Tuning a minibinder against a cyclic nucleotide-binding domain

The target is a cyclic nucleotide-binding domain-containing protein from a Chloroflexota bacterium.

Target sequence: MASKQILKECHLFDGLNGAALDRIADLAQTKEYDAGATIFSEGSPADDLFIVASGRVALQMQLRTALPQSSKRVTVDVVGPHDVFGWSAAIEHREHSLAAVCLEPVGALAIGGPKLRSLLKADQQIGYEVLSGLIKVVASRLDETRHVLISERMVSV

Starting binder: METFEELMARAERLLAENTPEALDEAERVLDEAGKRFPGDPDTGARVRRLRRLIHFARERARAQ

This is the structural model for those sequences.
């Protein structure tokens, strides 16, 4: 089915066999968004984890400054097909730390956080593999963010 | 036909050209790279890096 193919391509679930991947696919829904739509707001409850199927999504946060200009929205990353975002949904009692805004029409797969967490808890082999995959995704994104930070400081210096 | 490295190099050249048309083409090259080489986290990170740089280039042009 279409959801299973999207899950295979995102690499978050690389440690899962086909039967386990089918269980993840059963939790997923396809979503479509128009250009400019907000998928979730900064600070909103982290209800769903997302995988981009088509289009591009800007991940943004509000940056407040002491300057006369008030706060401004800053794009910290742009995700496209196969990329995972919104992974705070895998963590109980978390909020999304960024807003997700569509730069063009977007197709995405949404995986409900509560059901995902219940599955990972109930089947510890699936839980280990998915959490291991998630750690790799988060680590990669942290490295990318650090490179952006360094680039901004190098330009300022 | 193009390898991943060749696609990335082409996208970087288009980014350096920095016209609206070149940035549009760079996005298409990056979409091809992601589709044909869905490989490891490192290749995904390299594609996302260039997507960010293109986005920032467009934001700078809009601010002028």
């Amino acid at each position: 089915m279409a959801s299973k193919q999207i899950l295979k391509e995102c690499h978050l679930f690389d440690g899962l066999n086909g039967a386990a991947l089918d269980r993840i696919a059963d939790l997923a829904q396809t979503k479509e968004y128009d250009a400019g739509a907000t998928i979730f707001s900064e600070g909103s409850p982290a209800d769903d984890l997302f995988i981009v199927a088509s289009g591009r999504v800007a991940l943004q946060m509000q940056l407040r400054t002491a300057l006369p200009q008030s706060s401004k929205r800053v794009t910290v990353d742009v995700v496209g097909p196969h990329d995972v975002f919104g992974w705070s949904a895998a963590i109980e009692h978390r909020e999304h730390s960024l807003a997700a805004v569509c730069l063009e029409p977007v197709g995405a797969l949404a995986i409900g956080g509560p059901k995902l967490r219940s599955l990972l808890k109930a089947d510890q082999q699936i839980g280990y593999e998915v959490l291991s995959g998630l750690i790799k995704v988060v680590a990669s994104r942290l490295d990318e963010t650090r490179h952006v930070l360094i680039s901004e400081r190098m330009v300022s210096v | 036909m193009e390898t991943f490295e060749e696609l990335m190099a082409r996208a970087e050249r288009l980014l350096a050209e920095n016209t609206p048309e070149a940035l549009d083409e760079a996005e298409r090259v990056l979409d091809e790279a992601g589709k044909r080489f869905p490989g490891d986290p490192d290749t995904g990170a390299r594609v996302r890096r260039l997507r960010r740089l293109i986005h920032f280039a467009r934001e700078r042009a809009r601010a002028q």

All structures and outcomes here are computed predictions, not measurements, and real binding may differ.

The first candidate swaps the binder's Arg48 for proline. One would expect this Arg48Pro variant to bind more weakly than the starting design. Arg48, in helix 3, forms salt bridges with the target's Asp83 and Glu144. Proline has no charge and can distort a helix, either of which may explain why the variant has no reliable placement on the target. The starting design remains the template, the best design so far.

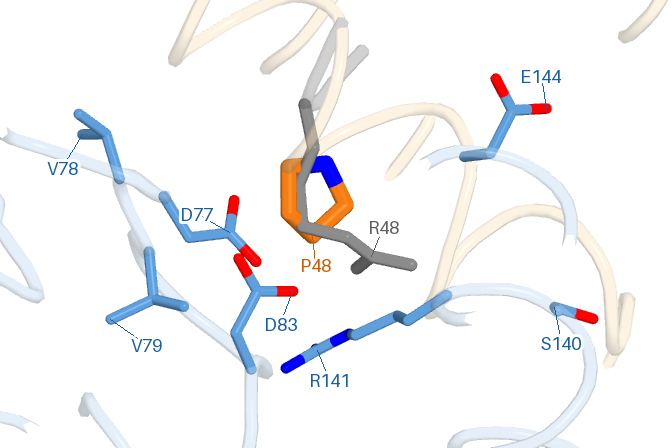
Arg48Pro, with the old side chain gray, the new one orange, and target residues including Asp83, Arg141 and Glu144 blue. These views use one predicted model apiece and draw its polar contacts as dashes; a bond that most other predictions lack is treated as absent in the text.

With Glu27Ala and Arg48Lys, predicted binding worsens. Alanine cannot keep the salt bridge from binder helix 2 to the target's Arg56, and lysine retains arginine's charge but lacks its broad hydrogen-bonding head. The modelled complex is uncertain, and either swap could be responsible.

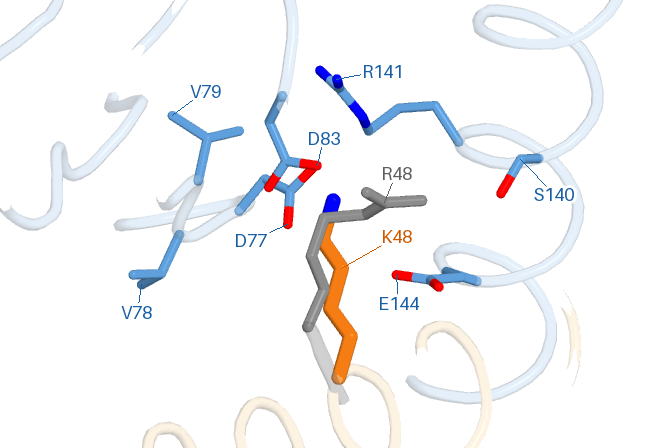
Arg48Lys near the target's Asp83, Arg141 and Glu144.

In the Glu27Asn and Pro41Leu variant, predicted recognition of the target is better. Asn27 still rests against the target's Arg56, without the salt bridge. In helix 3, Pro41 only grazes the target's Ser140, whereas leucine packs against that residue, Lys136 and Val137. The added nonpolar contact plausibly helps, though neither swap is tested alone. Both enter the template.

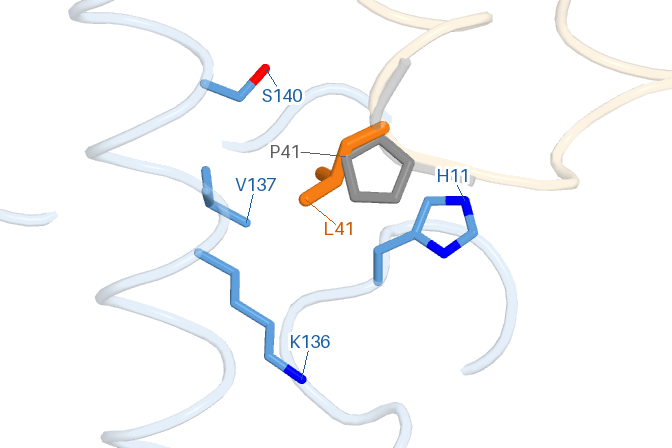
Pro41Leu beside the target's His11, Lys136, Val137 and Ser140.

One would expect the Arg48Tyr candidate to bind far more weakly than this template. A neutral aromatic ring cannot replace the salt bridges to the target's Asp83 and Glu144, which likely explains why no convincing complex emerges. Arg48 stays.

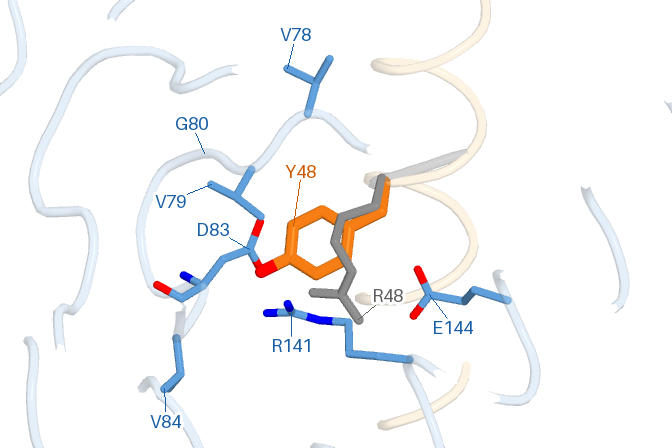
Arg48Tyr, laid onto the earlier design's pose, near the target's Asp83, Arg141 and Glu144.

With Arg48Met and Arg51Phe, computed binding worsens sharply. Arg51, a helical turn beyond Arg48, lies against the target's Arg56, Val78 and Gly80 and also pairs with its Asp83. The variant's position is uncertain, but these hydrophobic replacements would leave that acid without either arginine partner.

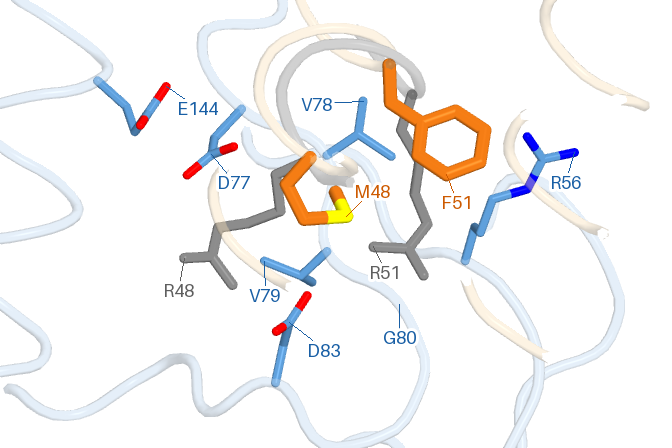
Arg48Met and Arg51Phe near the target's Arg56, Val78, Asp83 and Glu144.

In the Arg48Asn and Arg52Gly variant, predicted recognition is far poorer. The binder's Arg52 bridges to the target's Asp77 and Glu144, so these swaps remove much of the positive charge facing the acidic patch. Glycine may also loosen the helix. No dependable docking results, and the template stands.

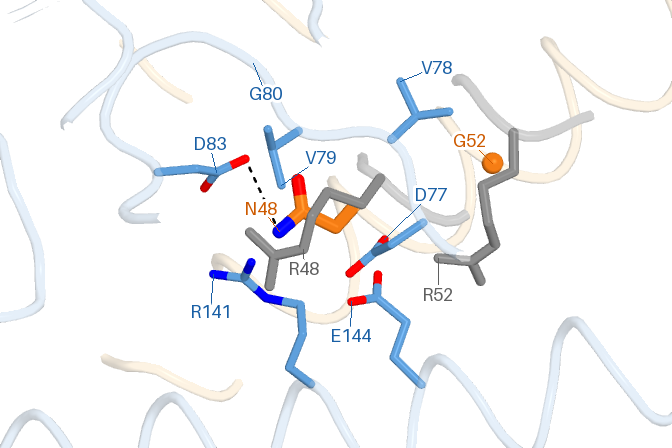
Arg48Asn and Arg52Gly near the target's Asp77, Asp83 and Glu144.

One would expect the Leu41Ile candidate to bind about as tightly as the template. Isoleucine keeps the packing against the target's Lys136 and Ser140 but loses Val137, suggesting some tolerance for side-chain shape here. Leucine is retained.

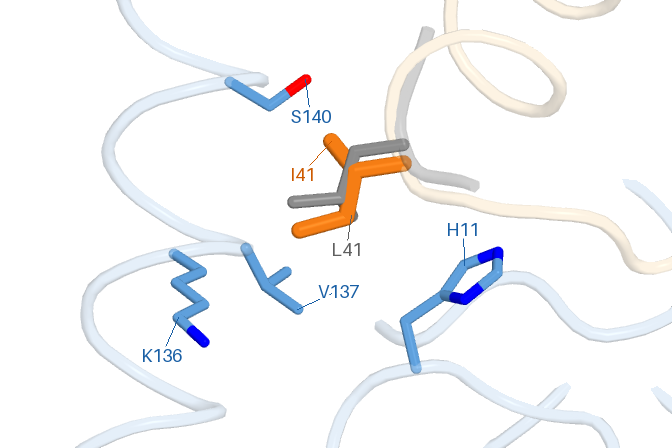
Leu41Ile beside the target's Lys136, Val137 and Ser140.

Predicted binding holds with Ala45Pro and Glu59Ala, both in helix 3. Proline sits against the target's Glu144 as alanine does, and position 59 gives up only a glancing contact with the target's Thr75. The binder's Leu41 also slips off the target's Val137. Neither swap is kept.

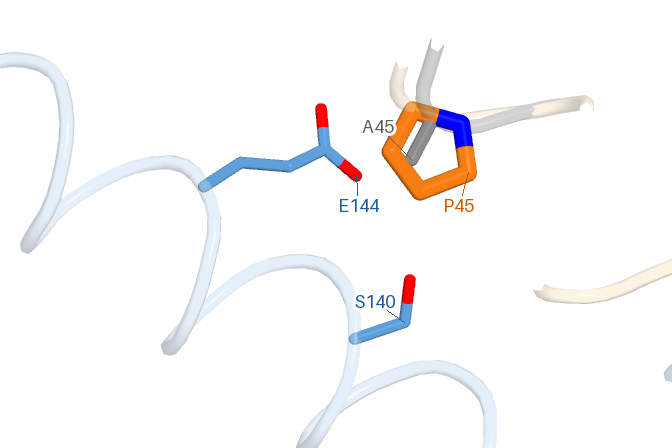
Ala45Pro beside the target's Ser140 and Glu144.

In the Asp31Glu and Arg52Trp variant, modelled recognition is intact. Glu31, in helix 2, loses packing against the target's Pro81 and remains near its like-charged Glu104. Trp52 gives up the salt bridges but lies against the target's Val76, Asp77 and Val148 and hydrogen-bonds to the Thr75 backbone. These contacts may compensate for the lost charge. The template is unchanged.

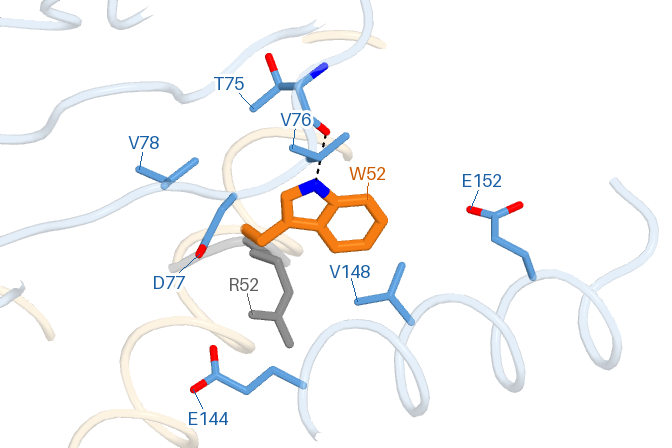
Arg52Trp among the target's Thr75, Val76, Asp77 and Val148.

One would expect the Gly34Pro candidate to bind more tightly than the template. Glycine, in helix 2, scarcely reaches the target's His82, while proline makes a backbone hydrogen bond to it. The binder's Arg51 also gains packing against the target's Val79, although binder Pro38 loses a hydrogen bond to target His11. Proline's rigidity may hold the backbone in a useful shape. Pro34 joins the template.

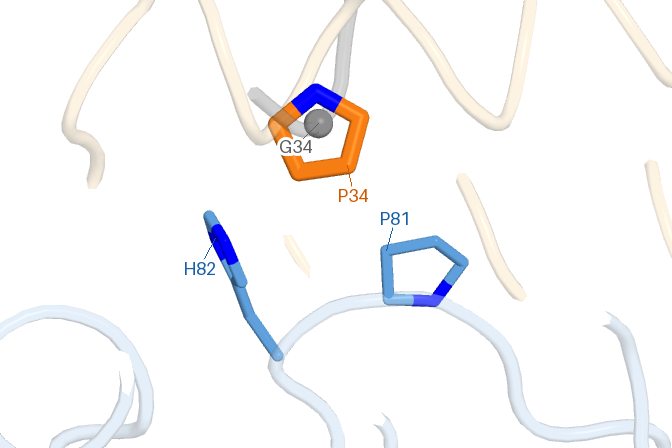
Gly34Pro beside the target's Pro81 and His82.

With Pro34Ala and Asp40Gln, predicted binding worsens. Ala34 loses the hydrogen bond to the target's His82, while binder loop position 40 only brushes the target's His11 before and after. Leu41 also parts from the target's Ser140. This fits a useful role for Pro34, though Gln40 may share the blame.

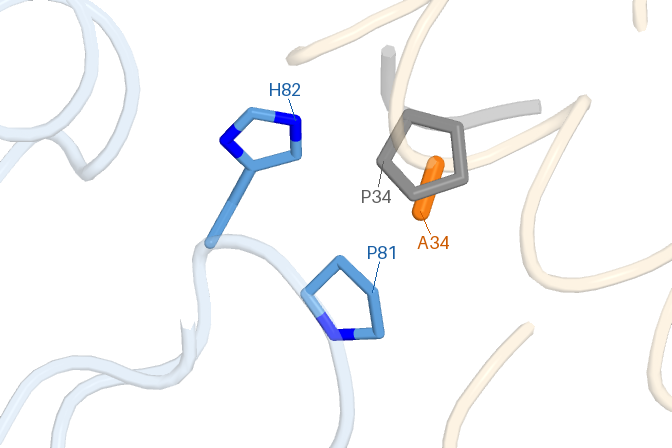
Pro34Ala beside the target's Pro81 and His82.

In the Phe56Ile and Glu59Arg variant, computed recognition is poorer. Both original residues skim the target's Thr75; afterward, Ile56 has no lasting contact and Arg59 remains marginal. Farther away, the binder's Asp31 and Lys35 leave the target's Pro81, while Arg48 gains a salt bridge to the target's Asp77. The local contacts offer no clear explanation, and both swaps are dropped.

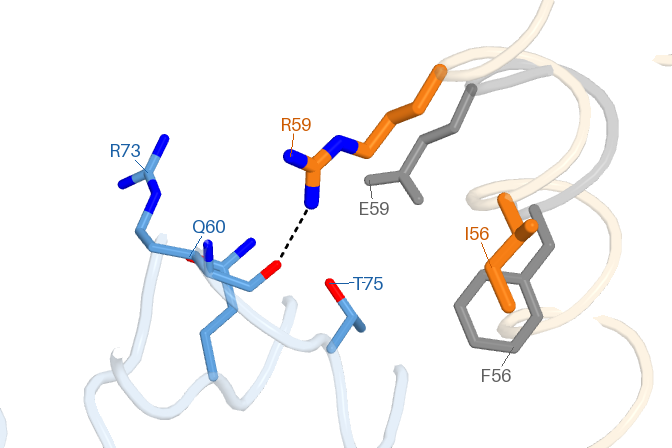
Phe56Ile and Glu59Arg near the target's Gln60, Arg73 and Thr75.

One would expect the Pro38Leu and Arg51Asp candidate to bind far more weakly. In the template, loop residue Pro38 rests on the target's Glu9, and Arg51 pairs with the target's Asp83. Aspartate would set acid against acid, a likely cost, but the variant cannot be placed reliably and the loop swap may contribute.

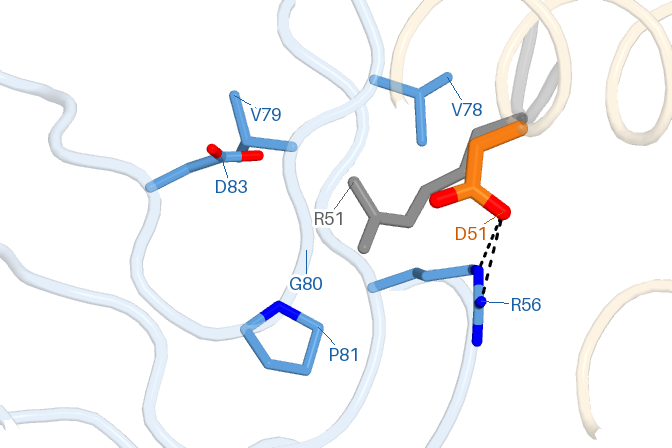
Arg51Asp near the target's Arg56, Val78, Val79 and Asp83.

With Asp40Asn and Arg52Glu, predicted binding worsens greatly. Position 40 stays at the fringe of the target's His11. Glu52 loses the salt bridges to the target's Asp77 and Glu144 and makes only faint contacts. Unlike tryptophan, it probably brings repulsion with no compensating packing. Neither swap is adopted.

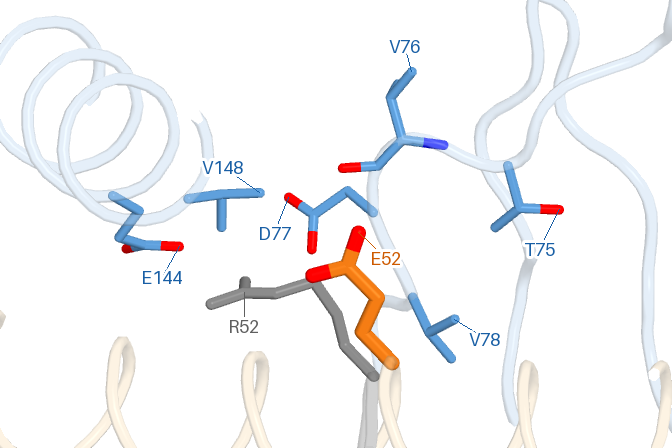
Arg52Glu near the target's Asp77, Glu144 and Val148.

In the Asn27Glu and Phe56Glu variant, modelled recognition is poorer. Glu27 restores the salt bridge to the target's Arg56, and Glu56, like phenylalanine, hardly meets the target's Thr75. The binder's Asp31 and Lys35 again leave the target's Pro81, which may matter. An added salt bridge does not guarantee a net gain, and the template stands.

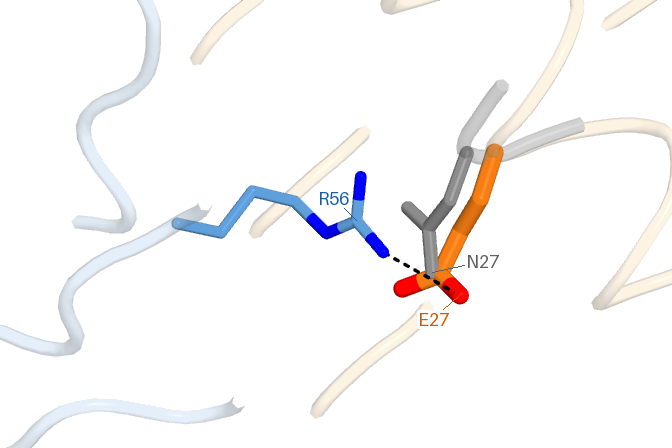
Asn27Glu beside the target's Arg56.

One would expect the Asp31Asn and Arg58Glu candidate to bind more tightly. Asn31 keeps the packing against the target's Pro81 while removing a negative charge near its Glu104. In helix 3, Arg58 has no stable partner, whereas Glu58 forms a salt bridge with the target's Arg56. Pro34 also settles against the target's Pro81 and His82. Better charge matching at either position could explain the gain, and both swaps enter the template.

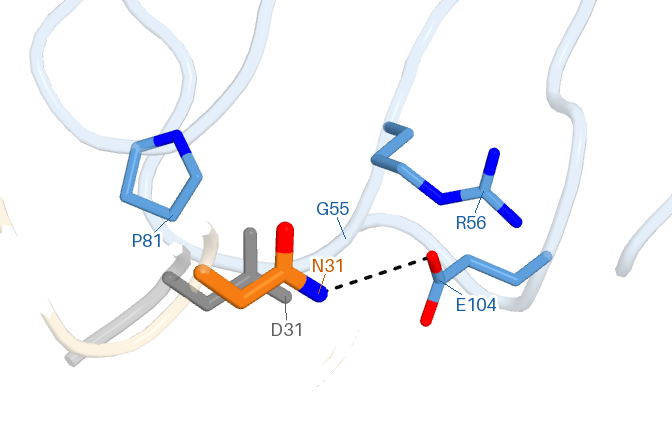
Asp31Asn near the target's Arg56, Pro81 and Glu104.

Predicted binding with Lys35Arg holds. Lysine, in helix 2, lies against the target's Pro81, while arginine merely grazes its His82. The binder's Arg51 also loses its salt bridge to the target's Asp83. The contacts do not explain why these losses cost so little. Lys35 stays.

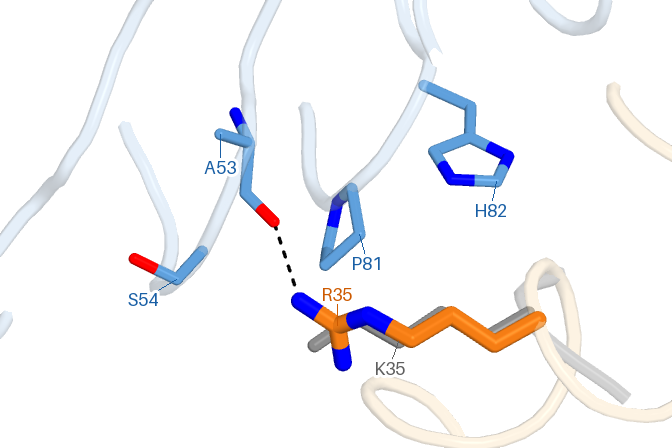
Lys35Arg near the target's Pro81 and His82.

In the Asp40Gln and Ala45Thr variant, predicted recognition is far poorer. Thr45 keeps alanine's packing and adds hydrogen bonds to the target's Ser140 and Glu144. However, binder positions 39 to 41 all lose touch with the target's His11, and Pro34 leaves the target's Pro81. The branched threonine may nudge the binder out of place, though Gln40 could also be responsible. Both swaps are discarded.

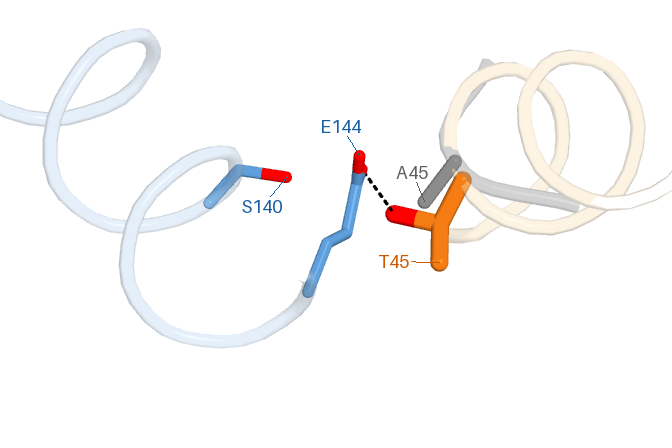
Ala45Thr beside the target's Ser140 and Glu144.

The best design overall carries Glu27Asn, Asp31Asn, Gly34Pro, Pro41Leu and Arg58Glu, and is predicted to bind far better than the start.

Final binder: METFEELMARAERLLAENTPEALDEANRVLNEAPKRFPGDLDTGARVRRLRRLIHFAEERARAQ

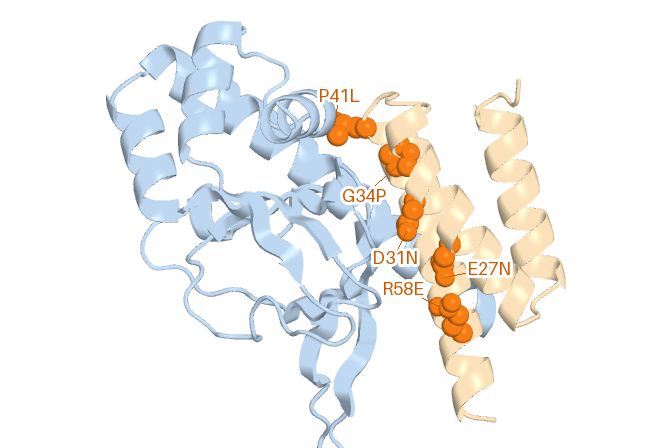
The final complex, with the target pale blue, the binder pale orange, and side chains that differ from the start as orange spheres.

The predictions favor a binder whose helix 3 presents arginines at 48, 51 and 52 to the target's acidic Asp77, Asp83 and Glu144. Every candidate replacing Arg48 or Arg51 fares worse, while position 52 appears to accept tryptophan too. The binder's His55, never varied, hydrogen-bonds to the target's Thr75.

Around this core, the favored binder has leucine or isoleucine at 41, alanine or proline at 45, and Asn31, Pro34 and Lys35 against the target's Pro81. Asn27 and the acidic Glu58 meet the target's Arg56. The predictions argue against acids at binder positions 51 and 52, and against gaining polar contacts at the expense of those with the target's His11 and Pro81, although these lessons rest on paired swaps.